Engineer: The target is a DUF2480 family protein from Chlorobiales.

Target sequence: MDNKALMEFDIQDFLWNGILKESVFREKLEAHNWSQYDGRKVIVKGCGSTPIPTWAYMIVTGYLVQHADKVMYGEACAAVPIFRRAKDTIAADPAENTL

Starting binder: DIADAFVKYLKNGGDEKDLRDFIDKFMDYAEQEGIKISRDEAEEMFKDFGSLFVKAVKKHPVSEESMRDMLNAFIDLYKKENNS

The two are predicted to dock like this:
Amino acid sequence: MDNKALMEFDIQDFLWNGILKESVFREKLEAHNWSQYDGRKVIVKGCGSTPIPTWAYMIVTGYLVQHADKVMYGEACAAVPIFRRAKDTIAADPAENTL
Amino acid sequence: DIADAFVKYLKNGGDEKDLRDFIDKFMDYAEQEGIKISRDEAEEMFKDFGSLFVKAVKKHPVSEESMRDMLNAFIDLYKKENNS
Repeated sequence: MDNKALMEFDIQDFLWNGILKESVFREKLEAHNWSQYDGRKVIVKGCGSTPIPTWAYMIVTGYLVQHADKVMYGEACAAVPIFRRAKDTIAADPAENTL
Repeated sequence: DIADAFVKYLKNGGDEKDLRDFIDKFMDYAEQEGIKISRDEAEEMFKDFGSLFVKAVKKHPVSEESMRDMLNAFIDLYKKENNS
């Protein structure tokens, strides 16, 4: 089993001068190289001096789901799963699931 | 339940009718659970997430179970945020 090291995404690294400024945060996320997470397991961390609101975790998850195979949040010792890509979902066609 | 509405919203590509239906259910759940969030805040947040998620589905299919798991994780995060 090829278990590559767990990648970390620390929301605290995307603040402006220790402050969560939404416009700056959004710009930094849009410029970030998300393809580095292709096929990886990623933990989203937000523990630090600045409280991180849920919407920031949600937006980061929205980007990561486009690339990562697994997304979690929390601290290293208490990670909580957010998302897992199923290896056998290729057979499903989401375009055919319209009303 | 709210999970079914969330899955429908995401699977239909972020349709405004589906979002409104989900947010109605989410706001009822939030009031019941003591989560303090305005309807406008919830709509904006889930609309932004939905827009990003639609891009993910175009690249790779995402199972309904994964969609439900994401909602549960977001609710858990909200509960932790409100308990601070």

All structures and outcomes here are computed predictions, untested by experiment.

The first design changes the binder's L to F at position 52 and V to A at position 62. L52 touches target I59, G62 and Y63, with a backbone hydrogen bond to Q66, and V62 touches target F83. Real talk, is this bad news for predicted binding?

Analyst: Yes, predicted binding suffers, so the starting binder remains the parent. F52 keeps only target G62 and Y63, and A62 has no steady contact. The ring may fit poorly, but either mutation could be responsible.

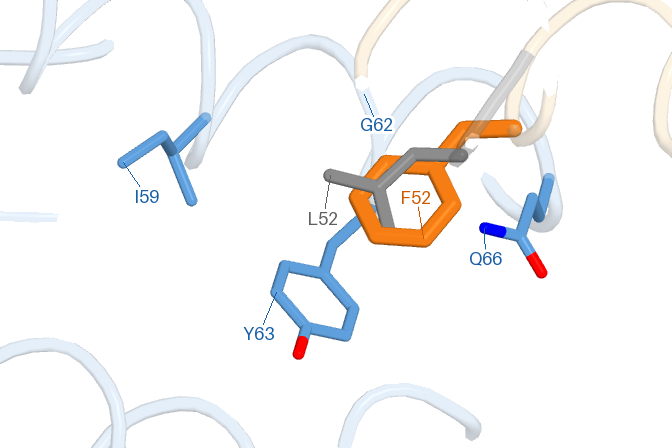
L to F at position 52 by target I59, G62, Y63 and Q66, with the old side chain gray, the new orange and target residues blue. These views use one predicted model apiece and draw its polar contacts as dashes; the text goes by what most predictions agree on, which may be fewer bonds.

Engineer: Binder F46 rests on target M58, while S66 touches target F83 and hydrogen-bonds to the R84 backbone. Say whether F to K at position 46 with S to W at position 66 raises predicted binding.

Analyst: It doesn't; it lowers it sharply. K46 loses its contact, W66 meets target V65, and the binder shifts. A charge near a hydrophobic surface, the added bulk, or both may displace it.

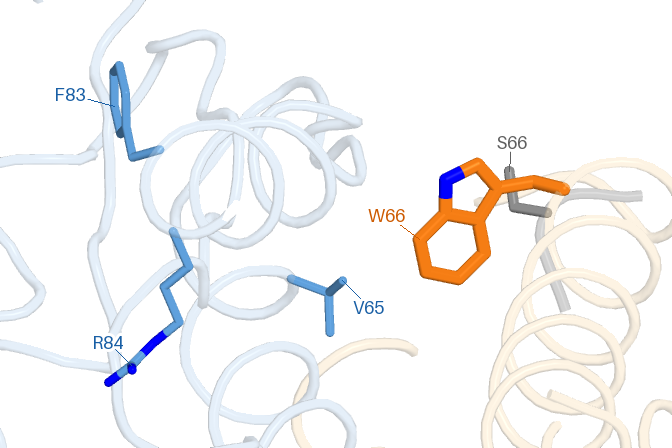
S to W at position 66, with target V65, F83 and R84.

Engineer: How is computed binding affected by F to M at both positions 46 and 74? Both rings touch target M58, and F74 also reaches target T61.

Analyst: It goes down steeply. No reliable bound arrangement emerges, so the new contacts are unknown. Flexible methionines may not supply the support the rings give.

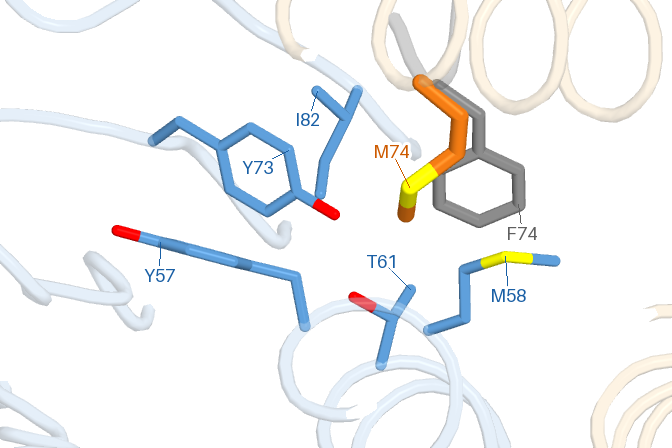
F to M at position 74, with target Y57, M58, T61, Y73 and I82.

Engineer: Binder Y29, in helix 2, has no steady target contact. Is Y to E at position 29 bad news?

Analyst: No, it's neutral news for predicted binding, and the parent stays. E29 doesn't engage the target either, which probably explains it.

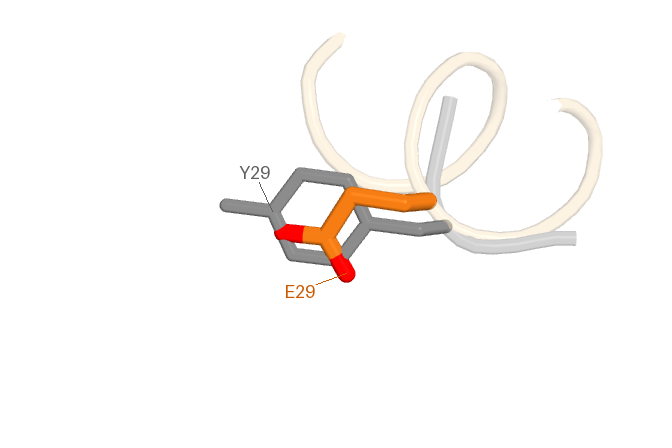
Y to E at position 29, with no target residue close enough to draw.

Engineer: Binder F74 lies against target M58 and T61, and Y78 against target T54. Do F to V at position 74 and Y to N at position 78 raise predicted binding?

Analyst: They don't; they lower it. N78 still touches target T54, but V74 keeps only target M58. The smaller side chains probably fill the interface less well.

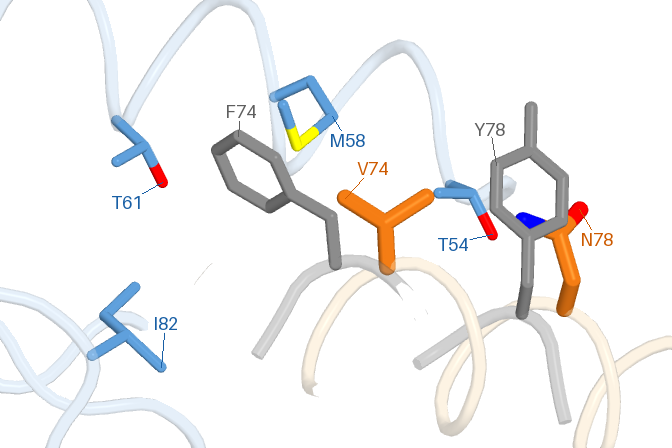
F to V at position 74 and Y to N at position 78, with target T54, M58, T61 and I82.

Engineer: Binder A56 touches target V65 and Q66, and K80 hydrogen-bonds to target Y73. How does modelled affinity respond to A to Y at position 56 plus K to E at position 80?

Analyst: It goes down. Y56 adds a hydrogen bond to target R85, but E80 only grazes target Y73, and binder K55 and H60 lose their contacts. Those losses may outweigh the new bond.

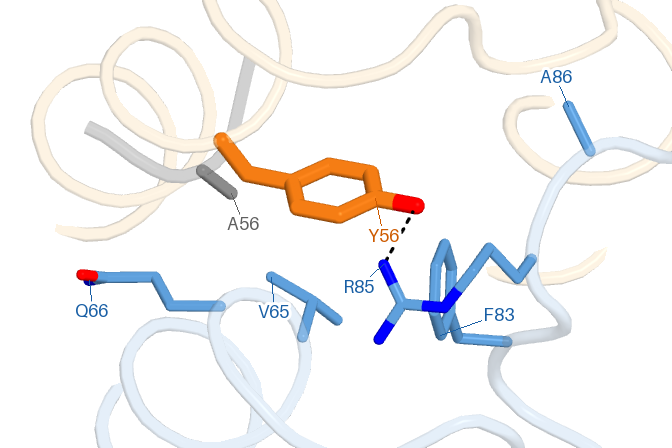
A to Y at position 56, with target V65, Q66, F83, R85 and A86.

Engineer: Binder F49, in helix 3, covers target M58, T61 and G62. Is F to M at position 49 bad news?

Analyst: Yes, predicted binding suffers. M49 reaches only target M58. Glycine has no side chain, so target G62 likely leaves a hollow in the helix surface that a broad ring covers better.

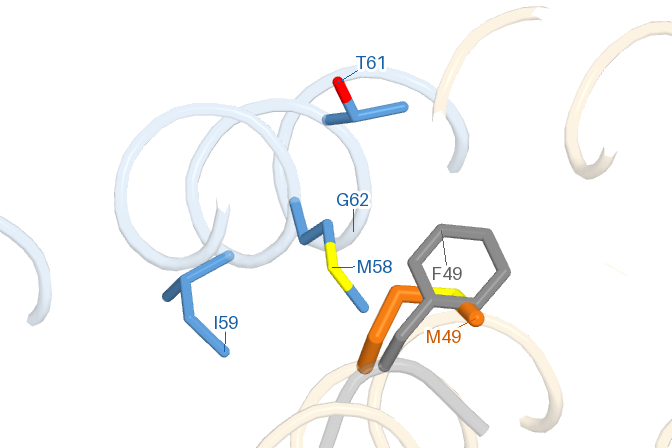
F to M at position 49, with target M58, I59, T61 and G62.

Engineer: Binder K55 touches target Q66. L77 sits against target T54, Y57 and Y73, with a backbone hydrogen bond to T54. Say whether K to Q at position 55 with L to A at position 77 raises predicted binding.

Analyst: It doesn't; it lowers it. Q55 keeps its contact, but A77 merely touches target T54, and binder K80 loses its hydrogen bond. I suspect the missing leucine bulk between the tyrosines, though the pair doesn't isolate that.

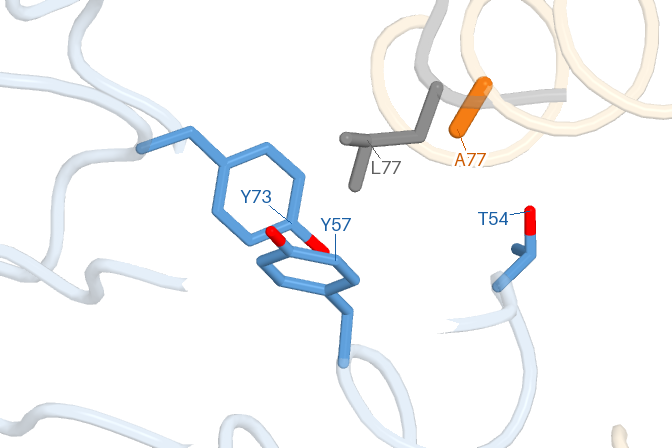
L to A at position 77, with target T54, Y57 and Y73.

Engineer: Binder E44 sits near the similarly charged target E22, and F49 spans target M58, T61 and G62. What do E to N at position 44 and F to I at position 49 do to computed affinity?

Analyst: It goes down. N44 has no steady contact, and I49 touches target M58 and I59 but misses T61 and G62. Any relief from repulsion seems too small to offset losing the ring.

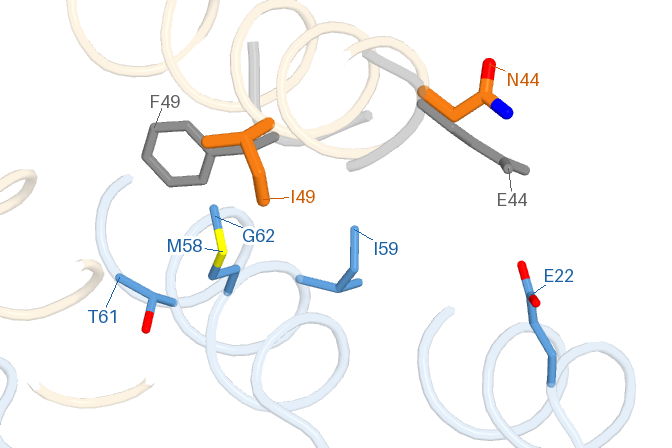
F to I at position 49 and E to N at position 44, with target E22, M58, I59, T61 and G62.

Engineer: Binder D69 just brushes target I82. Is D to L at position 69 bad news?

Analyst: No, it's neutral for predicted binding, so it isn't kept. L69 lies against target P81, I82 and F83, but extra contact there apparently adds little.

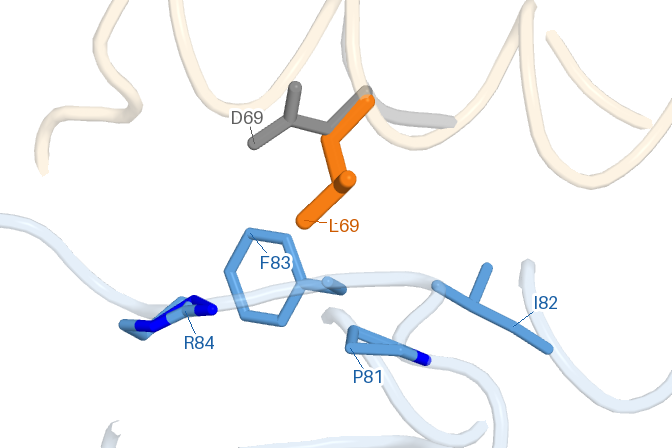
D to L at position 69, with target P81, I82, F83 and R84.

Engineer: Binder M45 leans on target W55 and M58. Say whether M to Q at position 45 raises predicted binding.

Analyst: It does, and this design becomes the parent. Q45 touches the same residues, while binder F53 eases away from target V65. The contacts don't explain the gain.

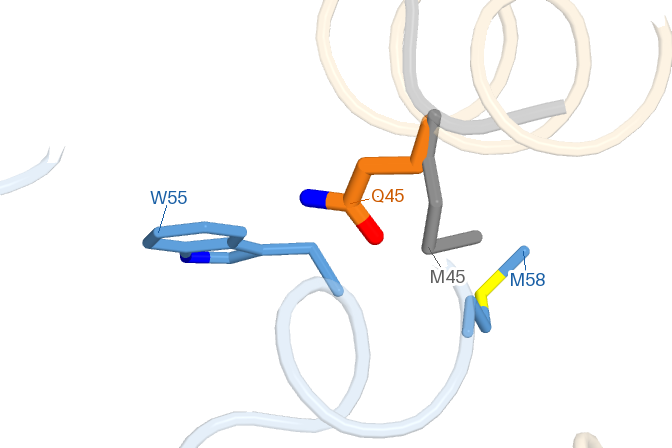
M to Q at position 45, with target W55 and M58.

Engineer: In this parent, F53 grazes target V65, and Y78 touches target T54 and M58, with a backbone hydrogen bond to T54. How is expected affinity affected by F to M at position 53 and Y to M at position 78?

Analyst: It is essentially unaffected. M53 settles against target V65, while M78 keeps its hold on target T54 but loses M58. Neither ring appears essential.

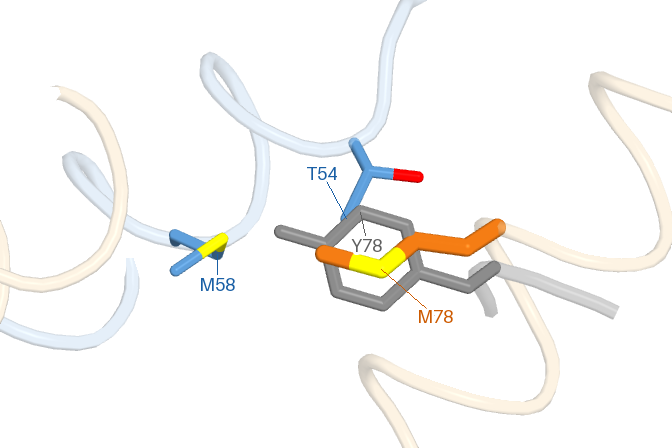
Y to M at position 78, with target T54 and M58.

Engineer: Binder A73 touches target I82, and Y78 meets target T54 and M58. Real talk, are A to P at position 73 and Y to F at position 78 bad news?

Analyst: No, predicted binding holds about level. Both positions keep their contacts, and binder F74 picks up target I82. The tyrosine hydroxyl looks dispensable, as the hydrogen bond there uses the backbone.

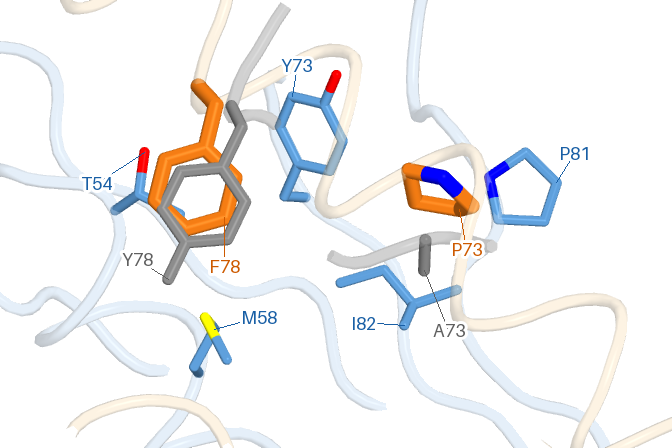
Y to F at position 78 and A to P at position 73, with target T54, M58, Y73, P81 and I82.

Engineer: S84, at the binder's C-terminus, has no steady contact. Does S to Q at position 84 raise predicted binding?

Analyst: It doesn't; the prediction is flat and the parent stays. Q84 finds no lasting partner either, perhaps because the tail is mobile.

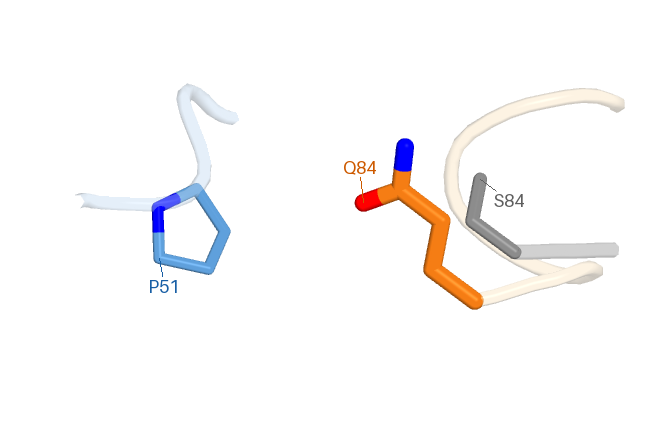
S to Q at position 84, with target P51.

Engineer: Binder L52 touches target I59, G62 and Y63 and hydrogen-bonds to Q66, while F74 touches target M58 and T61. How do L to M at position 52 and F to L at position 74 affect modelled affinity?

Analyst: It goes down. M52 keeps the packing but loses the backbone bond, L74 misses target T61, and binder F49 slips off target G62. Shape seems to matter here beyond being hydrophobic.

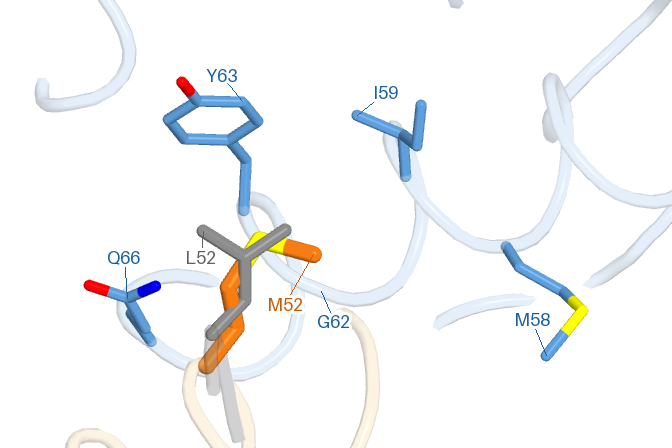
L to M at position 52, with target M58, I59, G62, Y63 and Q66.

Engineer: Neither K25, in binder helix 2, nor S84 steadily touches the target. Is K to P at position 25 with S to Q at position 84 bad news?

Analyst: No, good news: predicted binding rises, and both mutations join Q45 in the parent. P25 has no steady contact and Q84 only skims target P51, so contacts don't explain it. Since Q84 alone is neutral, the proline or the combination seems responsible.

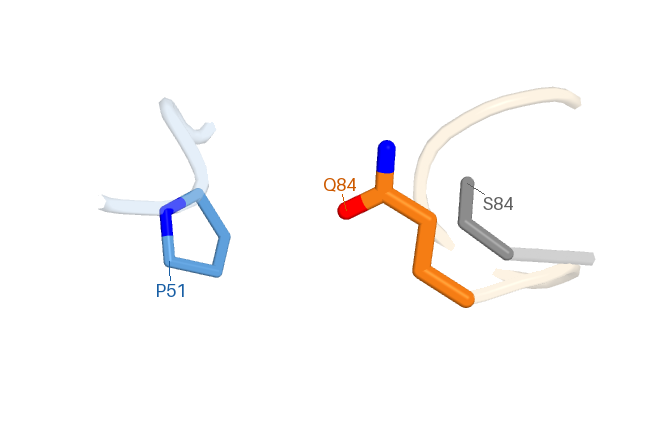
S to Q at position 84, beside target P51.

Engineer: Binder Q45 touches target W55 and M58, and K80 now forms a salt bridge with target E75. Say whether Q to I at position 45 with K to L at position 80 raises predicted binding.

Analyst: It doesn't; it stays about flat. I45 adds target I59, but the salt bridge goes, as does binder D76's hydrogen bond to target Y73. Gains and losses may cancel.

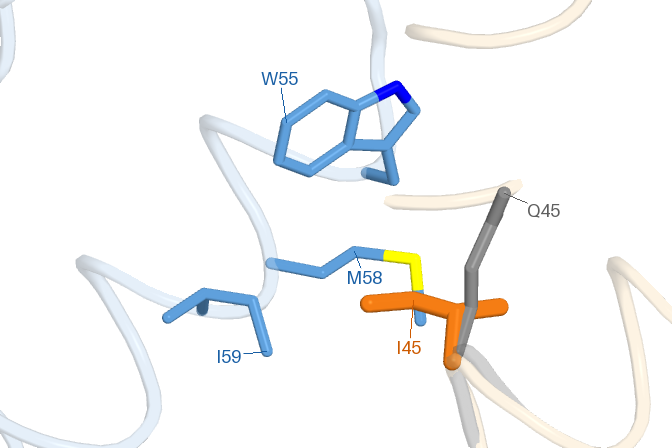
Q to I at position 45, with target W55, M58 and I59 and the old binder laid onto the new pose.

Engineer: Binder F53 hardly reaches target V65. How is computed affinity affected by F to M at position 53 alone?

Analyst: It is about the same. M53 rests on target V65 and binder M70 gains target T61, suggesting a tolerant position where closer contact brings little.

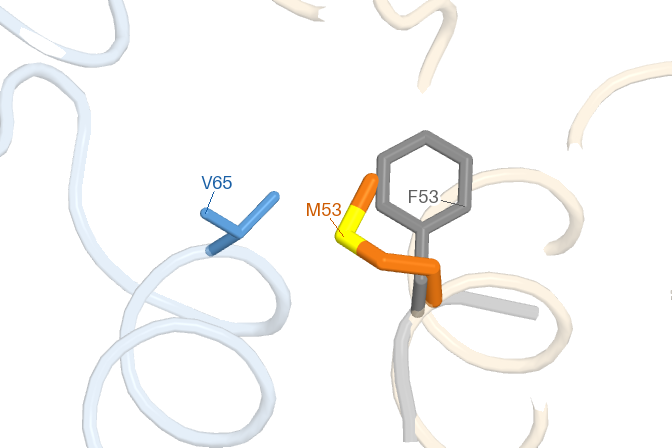
F to M at position 53, with target V65 and the old binder laid onto the new pose.

Engineer: Binder F74 still sits on target M58 and T61. Is F to N at position 74 bad news?

Analyst: Yes, predicted binding suffers. N74 keeps target M58 and hydrogen-bonds to target Y73, but loses T61, and binder D76 loses its own bond to that tyrosine. A small polar group probably can't replace the ring's reach.

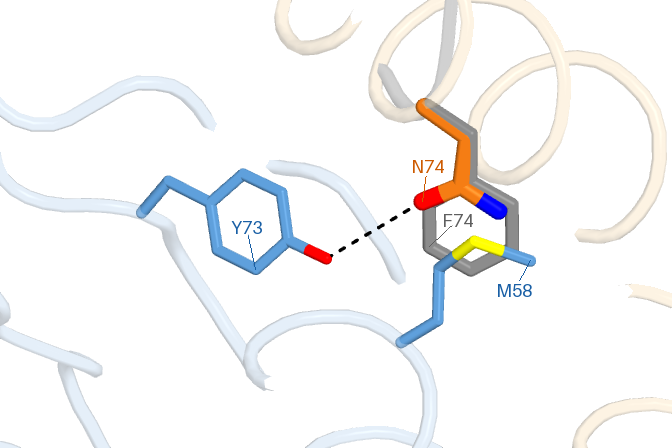
F to N at position 74, with target M58 and Y73.

Engineer: Which design is best overall?

Analyst: The one carrying M to Q at position 45, K to P at position 25 and S to Q at position 84. It is predicted to bind far better than the start, with a confidently modelled interface.

Its sequence: DIADAFVKYLKNGGDEKDLRDFIDPFMDYAEQEGIKISRDEAEEQFKDFGSLFVKAVKKHPVSEESMRDMLNAFIDLYKKENNQ

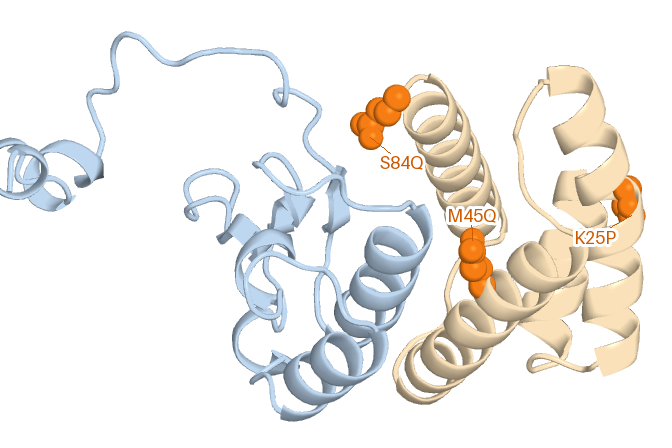
The whole final complex, with the target pale blue, the binder pale orange and side chains that differ from the start as orange spheres.

Engineer: What does this target want from a binder?

Analyst: The predictions favor hydrophobic side chains on binder helices 3 and 4, fitted against the target helix from T54 to Q66. The clearest preferences are phenylalanine at binder positions 49 and 74, together covering target M58, T61 and G62. Every design replacing either fares worse. Binder F46, L52 and L77 also look worth keeping, though that evidence comes from paired mutations.

Around this core, the best design has polar links: binder D48 to target R26, binder D76 to target Y73, binder K80 to target E75, and binder E81 to target T54. Glutamine is favored over methionine at binder position 45, beside target W55, though isoleucine may also serve. Binder P25 with Q84 helps for unclear reasons. Binder position 53 tolerates methionine, and 78 accepts methionine or phenylalanine in the pairs tried.

The predictions argue against shrinking the core side chains, making them polar, or giving up their packing for a new hydrogen bond. Added bulk toward target residues 81 to 85 brings no predicted gain in these designs.